Our target is a TPR repeat-containing protein from Methanomicrobiales: MGRSRKKSDDWLNEAVTLLENGDYSGALSILNKSLELNPMSADAWNNKGFVLDELGRSEEALQCYDQVLKLRPDDAGAWNSRGLALCALDRFEEALQCYDQVLELRPDDADAWNNMGAVLDELDRFEEALQCYDRVLKLDPDDMAAWHNKSVTLDKLGRSEEAARCYSRALELCAAGKLDYRQG

And here is the nanobody we start from: EVQLVESGGGLVQPGGSLRLSCAASGSTSYGSIQAWYRQAPGKGRELVAGILGDDRTVYADSVKGRFTISRDNAKNTLYLQMNSLRPEDTAVYYCAFTKLNPFTPRAEVYWGQGTLVTVSS

This is the structural model for those sequences.
């Protein structure tokens, strides 16, 4: 068991290197080997979930995150990842519950506030979504995504002048080069 | 990957007009925010005009009534019509396309190489 755990850890480290290089298929193969030897590795389950999400296999990713949370119920990152996988599957009410858990563990997690706002917007709960985005902006007034998301929600509420000001703020932040948002 | 190529810059006399184009190639995803920025010598980059997903527009105060932003989504091209040009409009003009996903932690901003507009003094 100790030798299997050590070999499993070596494969986990190799998988992380492959992830950093963008070799998701290679990473997935190695993570499966790691988990075969040590199915109690929350880190291996989490990395597998991430790889599956990147490959567009969100239902399988959700299963991986469930394993992470079974092993580490207070893992705010895993709750957040589970929420994102549920959003990709259009399971927004369940995603909202995940972000509630993130915020219970980390009340100042700007990403979780933003994601909760986006879920609430999908559920047509626009005033609640604005409250979430305002919390993000209190934590980071330069968050371009939060300004943009707030503007979209304000438009849906018919508050067009406020929406335009939020759009302008997002565009000004882009011009200043303070935040270079990239999504691979 | 998205590539943005600006064109239409040049030397013009005060009161003249230019039309800038920004052609997007590569990925067909060109984002929720499309905008023109400019950078004059010795200054920071500033917003000139932006166009939203519902085609509403925003303009810097210094260009309102003189510049018009527009786009042709079928051609993946963003335009800036610049009328009544002034020497203070002299700058390198950049287009930017922002891909924004409300559920992910990062937006992707793609910038063009820039096109120089010189308005003689």
């Amino acid at each position: 068991m100790g030798r299997s755990r050590k070999k499993s850890d070596d494969w986990l480290n190799e998988a992380v290197t492959l992830l950093e290089n963008g070799d998701y298929s290679g990473a997935l193969s190695i993570l499966n080997k790691s988990l075969e030897l040590n199915p109690m590795s929350a880190d291996a389950w989490n990395n597998k979930g991430f790889v599956l999400d990147e490959l567009g296999r969100s239902e399988e990713a959700l299963q991986c995150y469930d394993q992470v949370l079974k092993l580490r119920p207070d893992d705010a990152g895993a709750w957040n990842s589970r929420g994102l996988a549920l959003c990709a599957l259009d399971r927004f009410e369940e995603a909202l519950q995940c972000y509630d858990q993130v915020l219970e563990l980390r009340p100042d997690d700007a990403d979780a506030w933003n994601n909760m706002g986006a879920v609430l917007d999908e559920l047509d709960r626009f005033e609640e979504a604005l409250q979430c985005y305002d919390r993000v902006l209190k934590l980071d007034p330069d968050d371009m995504a939060a300004w943009h998301n707030k503007s979209v929600t304000l438009d849906k509420l018919g508050r067009s002048e406020e929406a335009a000001r939020c759009y302008s703020r997002a565009l000004e932040l882009c011009a200043a080069g303070k935040l270079d948002y990239r999504q691979g | 990957e998205v590539q943005l190529v600006e064109s239409g810059g040049g030397l013009v006399q005060p009161g003249g007009s230019l039309r800038l184009s920004c052609a997007a190639s590569g990925s067909t995803s060109y984002g929720s925010i499309q905008a023109w920025y400019r950078q004059a010598p010795g200054k920071g980059r500033e917003l000139v005009a932006g166009i939203l997903g519902d085609d509403r527009t925003v303009y810097a105060d210094s260009v309102k009534g003189r510049f018009t932003i527009s786009r042709d989504n079928a051609k993946n091209t963003l335009y800036l019509q610049m009328n009544s040009l002034r020497p203070e409009d002299t700058a390198v003009y950049y287009c930017a396309f922002t891909k924004l996903n409300p559920f992910t932690p990062r937006a992707e901003v793609y910038w063009g190489q820039g096109t120089l507009v010189t308005v003689s003094s």

Let's walk across the site, numbering each chain sequentially rather than by an antibody scheme. The target surface is mostly helical. The binder's CDR1, CDR2 and framework gather around target His148, Tyr167 and Leu171, with the target's acidic Asp155 off to one side. CDR3 stretches from target Cys174 to a nonpolar patch formed by Cys87, Ala118 and Val119.

Keep in mind that every structure and outcome here is computed, by comparing predicted interfaces, and nothing is measured. Each variant is made from the best design so far, and its mutations carry forward only if it improves on that design.

## Variant 1: the end of CDR3

Looking at A107T/V109I, the predicted binding verdict is neutral. In the starting binder, Ala107 rests on target Tyr181 and Val109 on target Cys174. Both replacements add a little bulk, but the variant cannot be placed reliably, so we can't say what they touch. We keep the starting design.

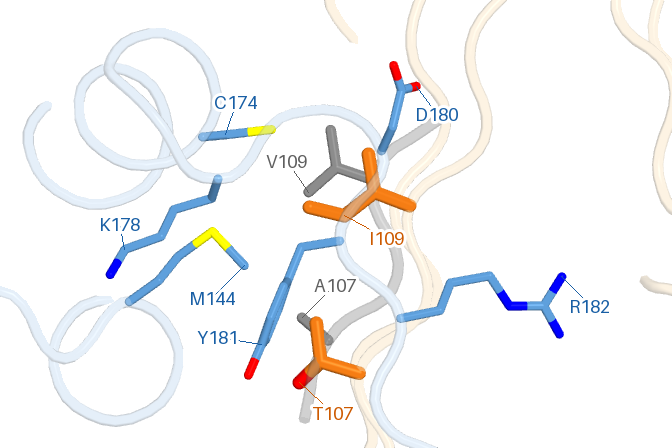
A107T/V109I near target Cys174 and Tyr181, with old side chains in gray, new ones in orange and target residues in blue. In every panel, a dashed line is a polar contact in that particular model; some don't hold up in repeat predictions, and the text doesn't count them.

## Variant 2: the middle of CDR3

Variant L100I/P102K is predicted to enhance affinity. Isoleucine sits against target His148, just as leucine does. Lysine keeps proline's backbone hydrogen bond to target Asn114, then reaches along the target's Ala118 and Asp121 to form salt bridges with Asp121 and Glu122. Matching that acidic pair plausibly outweighs repulsion from target Lys156 nearby, although we can't separate the two mutations. Both carry forward.

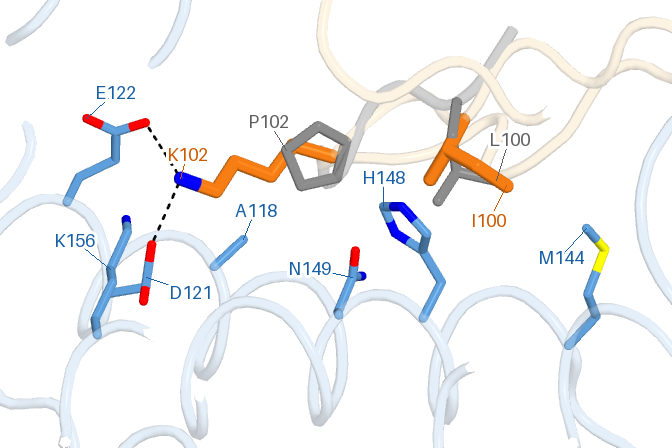
L100I/P102K with target Ala118, Asp121, Glu122, His148 and Lys156.

## Variant 3: positions 52 and 103

L52Q/F103V is expected to make the binder less potent than the best design so far. In CDR2, glutamine stays against target Tyr167 and adds a backbone hydrogen bond to it. In CDR3, phenylalanine covers target Cys87, Ala118 and Val119, whereas valine reaches only Cys87. Binder Lys102 also loses its backbone bond to target Asn114. Uncovering that nonpolar patch is a likely cost, though glutamine may share the blame.

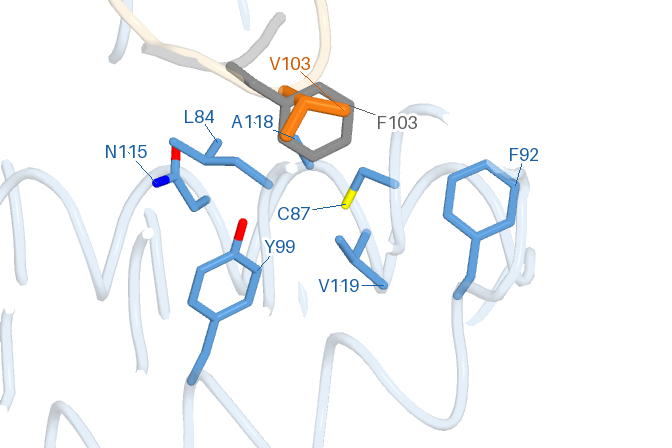
F103V beside target Cys87, Ala118 and Val119.

## Variant 4: positions 107 and 108

For A107Y/E108Q, the computed verdict is unfavorable. This CDR3 alanine now touches target Met144, and tyrosine extends the contact to Leu179, Asp180 and Arg182 in the target's tail. Next door, a glutamate that only grazes target Arg182 becomes a glutamine hydrogen-bonded to target Tyr181. So we have more contact and a poorer result, which the contacts don't explain.

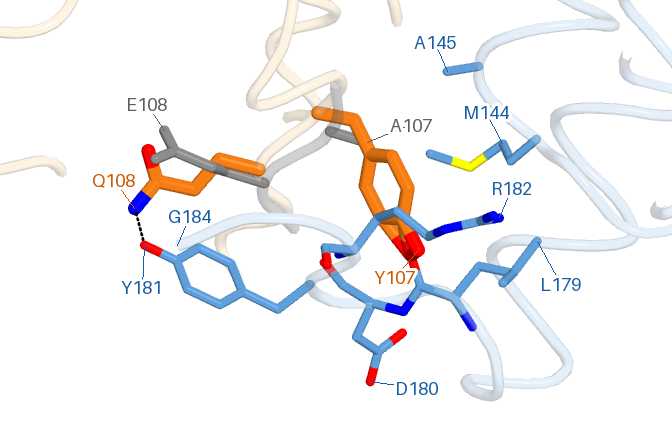
A107Y/E108Q with target Met144, Leu179, Asp180, Tyr181 and Arg182.

## Variant 5: positions 103 and 109

Variant F103T/V109K is predicted to lower affinity sharply. In CDR3, a small polar side chain replaces the ring on the target's nonpolar patch, and a charged one replaces the valine on target Cys174. Either could spoil hydrophobic packing, but with no trustworthy pose, the new contacts are unknown.

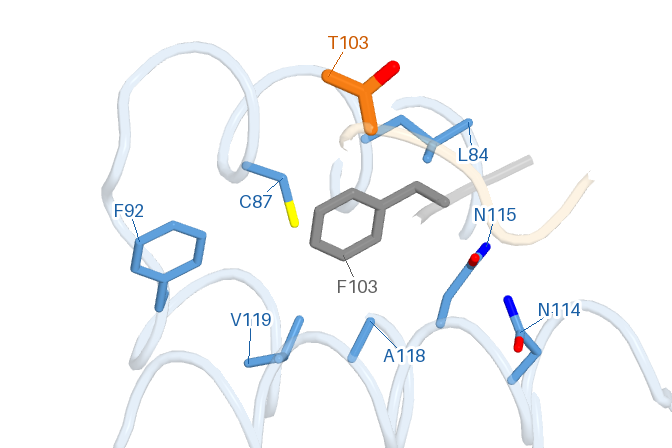
F103T laid onto the earlier design's pose, near target Cys87, Ala118 and Val119.

## Variant 6: two arginines

R56K/R106L is expected to leave the binder about as potent as the best design so far. In CDR2, lysine preserves arginine's salt bridge to target Asp155. In CDR3, leucine gives up a salt bridge to target Asp111 and finds no lasting partner. That second bridge therefore seems dispensable. Neither mutation is kept.

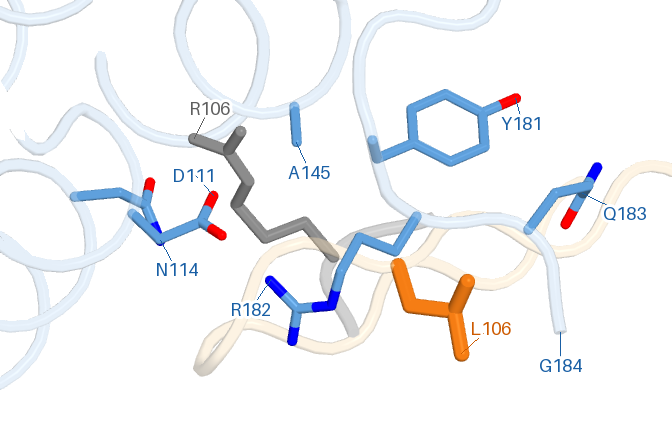
R106L with target Asp111, Asn114 and Tyr181.

## Variant 7: position 56

With R56L, the predicted verdict is favorable. This CDR2 position trades its salt bridge to target Asp155 for packing against target Ala163 and Ala164. The neighbors adjust too: binder Ala35 and Tyr37 gain contact with target Leu171, binder Leu52 meets target Val152, and binder Asp54 no longer sits close to the like-charged Asp155.

Why might giving up a salt bridge help? Exposed charges are already well served by water, so covering nonpolar surface may be worth more. We carry Leu56 forward.

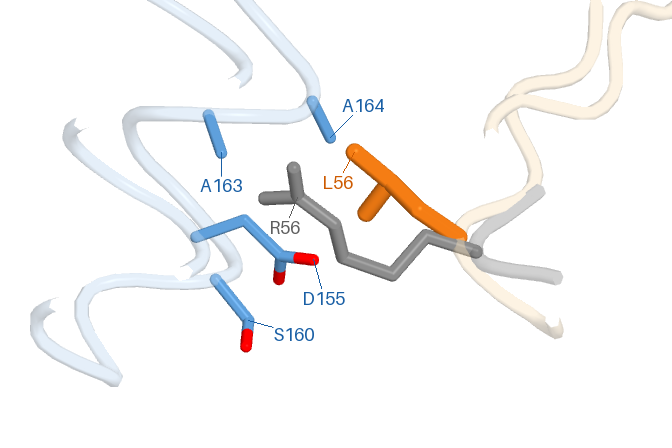
R56L with target Asp155, Ala163 and Ala164, the old binder laid onto the new pose.

## Variant 8: position 100

Variant I100V is modelled as affinity-preserving. The smaller CDR3 side chain holds on to target His148 and adds target Ala145. Elsewhere, binder Leu56 gains target Tyr167, while binder Ala35 and Tyr37 lose their packing against target Leu171. Gains and losses may simply cancel, and the best design so far stands.

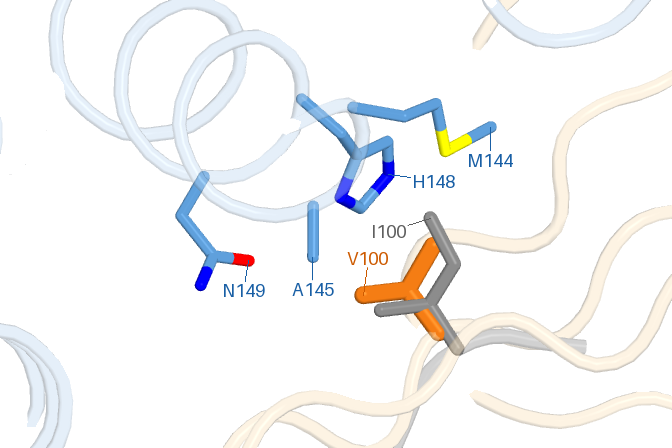
I100V beside target Ala145 and His148.

## Variant 9: positions 33 and 100

I33N/I100V is expected to make the binder more potent than the best design so far. In CDR1, Ile33 lies against target His148, Tyr167 and Leu171. Asparagine lets go of Leu171, stays against both rings and hydrogen-bonds to Tyr167. Binder Val100 covers target Met144, Ala145 and His148.

We just saw that valine alone is neutral, so asparagine appears to make the difference, at least alongside valine. An amide plausibly suits these rings because both carry polar groups. Both mutations stay.

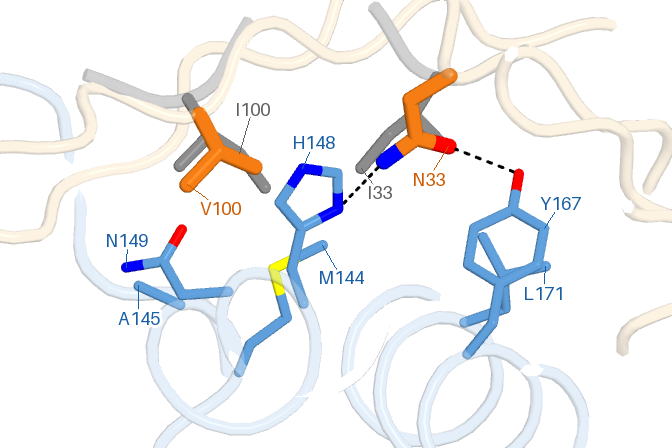
I33N/I100V with target Met144, Ala145, His148, Tyr167 and Leu171.

## Variant 10: position 55

Looking at D55T, the computed verdict is neutral. This CDR2 aspartate has no consistent partner, and threonine only brushes target Asp155. The position seems too peripheral for the swap to matter, so aspartate stays.

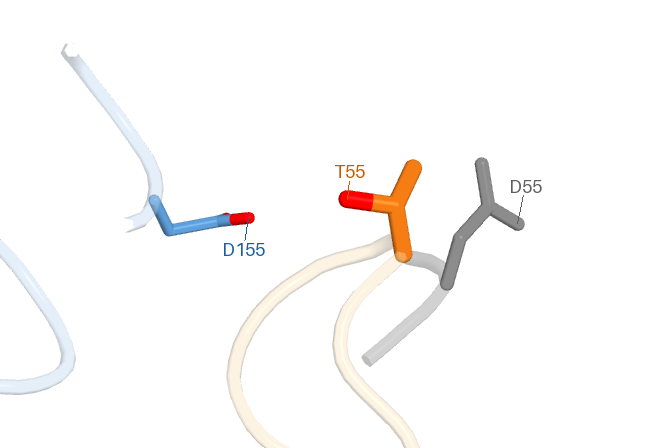
D55T near target Asp155.

## Variant 11: tyrosine at 51

Variant I51Y is predicted to lower affinity. Either residue hydrogen-bonds to target Tyr167 through the CDR2 backbone. With tyrosine, though, binder Asn33 loses both its hydrogen bond and its packing with Tyr167, and binder Leu56 loses that ring too. Binder Leu52 picks up target Ser151 and Val152, apparently without compensating. The bulky ring may be disturbing how its neighbors pack.

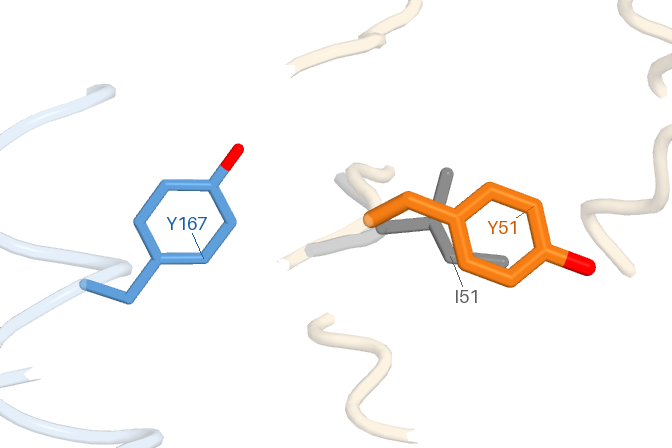
I51Y beside target Tyr167.

## Variant 12: position 35

A35M is expected to weaken binding relative to the best design so far. At this CDR1 position, both alanine and methionine touch target Leu171, so the contacts offer no explanation. Perhaps there is little room for a longer side chain.

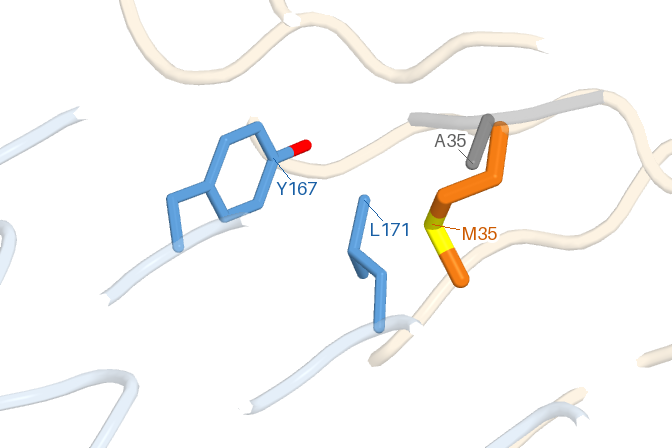
A35M with target Tyr167 and Leu171.

## Variant 13: positions 58 and 105

For V58Y/P105L, the predicted verdict is strongly unfavorable. Beforehand, Val58 in CDR2 rests on target Ala164 and Tyr167, and Pro105 in CDR3 on target Asp111 and Asn114. The variant has no dependable placement. Tyrosine could crowd its site, or losing proline could loosen the loop, but we can't tell which.

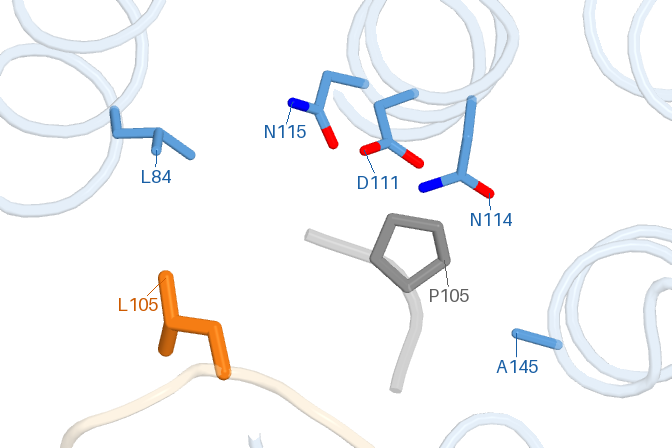
P105L laid onto the earlier design's pose, near target Asp111 and Asn114.

## Variant 14: arginine at 51

Variant I51R is computed to preserve affinity, and is not kept. The CDR2 backbone bond to target Tyr167 survives, while binder Asn33 again loses its hydrogen bond to that residue. Compare this with I51Y: here the packing around Tyr167 remains, which suggests that it matters more than the Asn33 hydrogen bond alone.

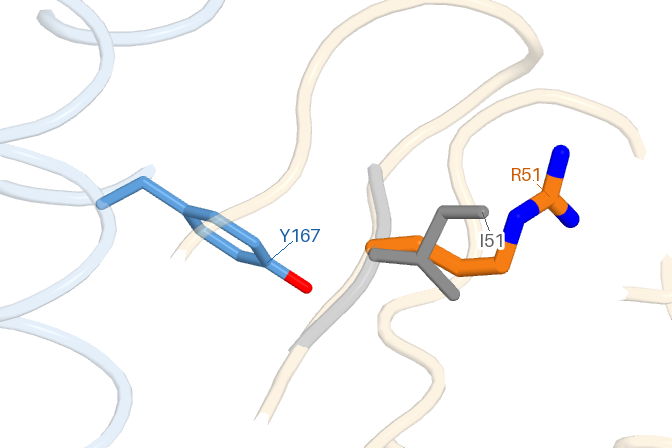
I51R beside target Tyr167.

## Variant 15: positions 50 and 105

G50A/P105D is expected to make the binder far less potent than the best design so far. In CDR2, glycine skims target Tyr167 and Leu171, and alanine skims only Leu171. In CDR3, proline's packing gives way to a negative charge beside target Asp111. The binder also loses the Asn33 hydrogen bond, Ala35's contact with target Leu171 and Val100's with target Ala145. Repulsion is a reasonable suspect, though a looser loop or the added methyl could contribute.

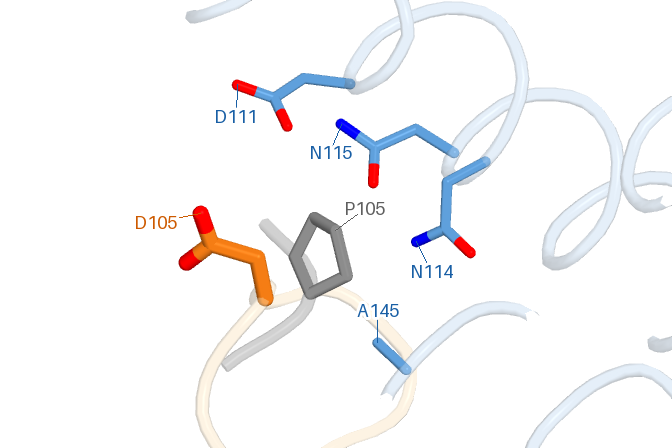
P105D with target Asp111 and Asn114.

## Variant 16: back to 58 and 105

With V58A/P105F, the modelled verdict is strongly unfavorable. Alanine keeps target Tyr167 but trades Ala164 for Ser168. Phenylalanine leaves proline's partners for target Leu84, Cys87, Asn115 and Ala118, and the whole binder shifts. Its Ala35 comes off target Leu171, its Val100 off target Ala145, and its Lys102 loses the backbone bond to target Asn114.

Replacing Pro105 has now accompanied a large loss three times. That points to a role in shaping CDR3, although a second mutation is always present.

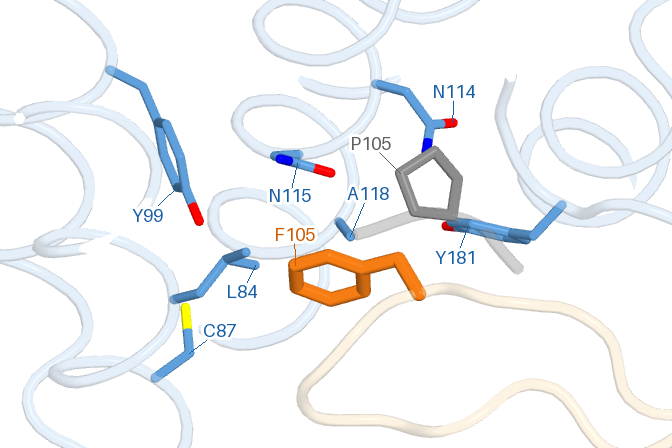
P105F with target Leu84, Cys87, Asn115 and Ala118, the old binder laid onto the new pose.

## Variant 17: position 98

Variant T98I is predicted to enhance affinity. At the base of CDR3, threonine hardly reaches target Met144, whereas isoleucine settles against target Cys174. It keeps threonine's branched shape while offering more nonpolar surface, which probably suits the cysteine. Binder Arg106 also gains a salt bridge to target Asp180. We keep this mutation.

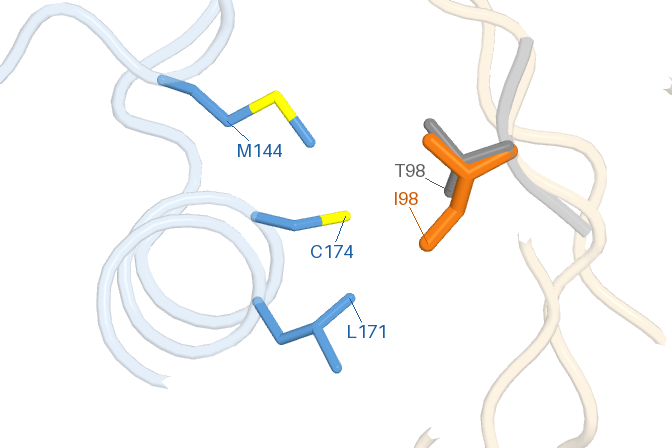
T98I with target Met144, Leu171 and Cys174.

## What this target wants

The best design overall carries I33N/R56L/T98I/L100V/P102K. Its interface is modelled with confidence, and it is predicted to bind far better than the start.

Here is its sequence: EVQLVESGGGLVQPGGSLRLSCAASGSTSYGSNQAWYRQAPGKGRELVAGILGDDLTVYADSVKGRFTISRDNAKNTLYLQMNSLRPEDTAVYYCAFIKVNKFTPRAEVYWGQGTLVTVSS

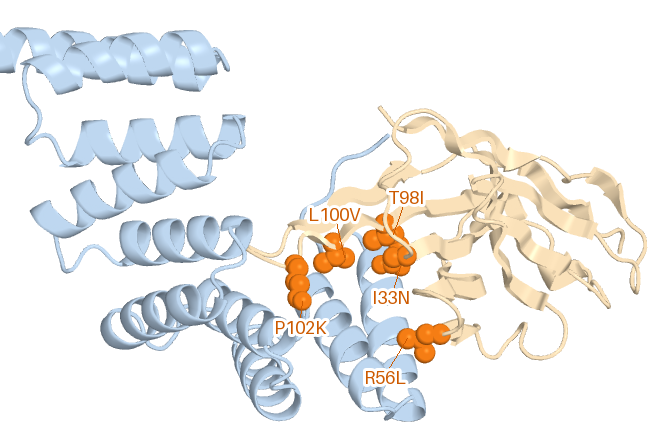
The whole final complex, with the target in pale blue, the binder in pale orange and side chains that differ from the start as orange spheres.

So what do the predictions favor? Around target Tyr167 and Leu171, they favor close packing from binder Ala35, Tyr37, Leu47, Leu52 and Val58, with a small amide at 33 and a leucine at 56 to cover the target's neighboring alanines.

In CDR3, they favor branched nonpolar side chains at 98 and 109 against target Cys174, and at 100 against target His148. They also favor lysine at 102 facing target Asp121 and Glu122, phenylalanine at 103 over the nonpolar patch, and proline at 105. Remember that the evidence for 102, 103, 105 and 109 comes only from paired mutations.

The predictions discourage methionine at 35 and tyrosine at 51 and, more tentatively, shrinking 103, replacing 105 or putting a charge at 109. Extra contact with the target's tail is no guarantee of improvement. What they tend to reward is a side chain that matches the surface in front of it while leaving the surrounding packing largely in place.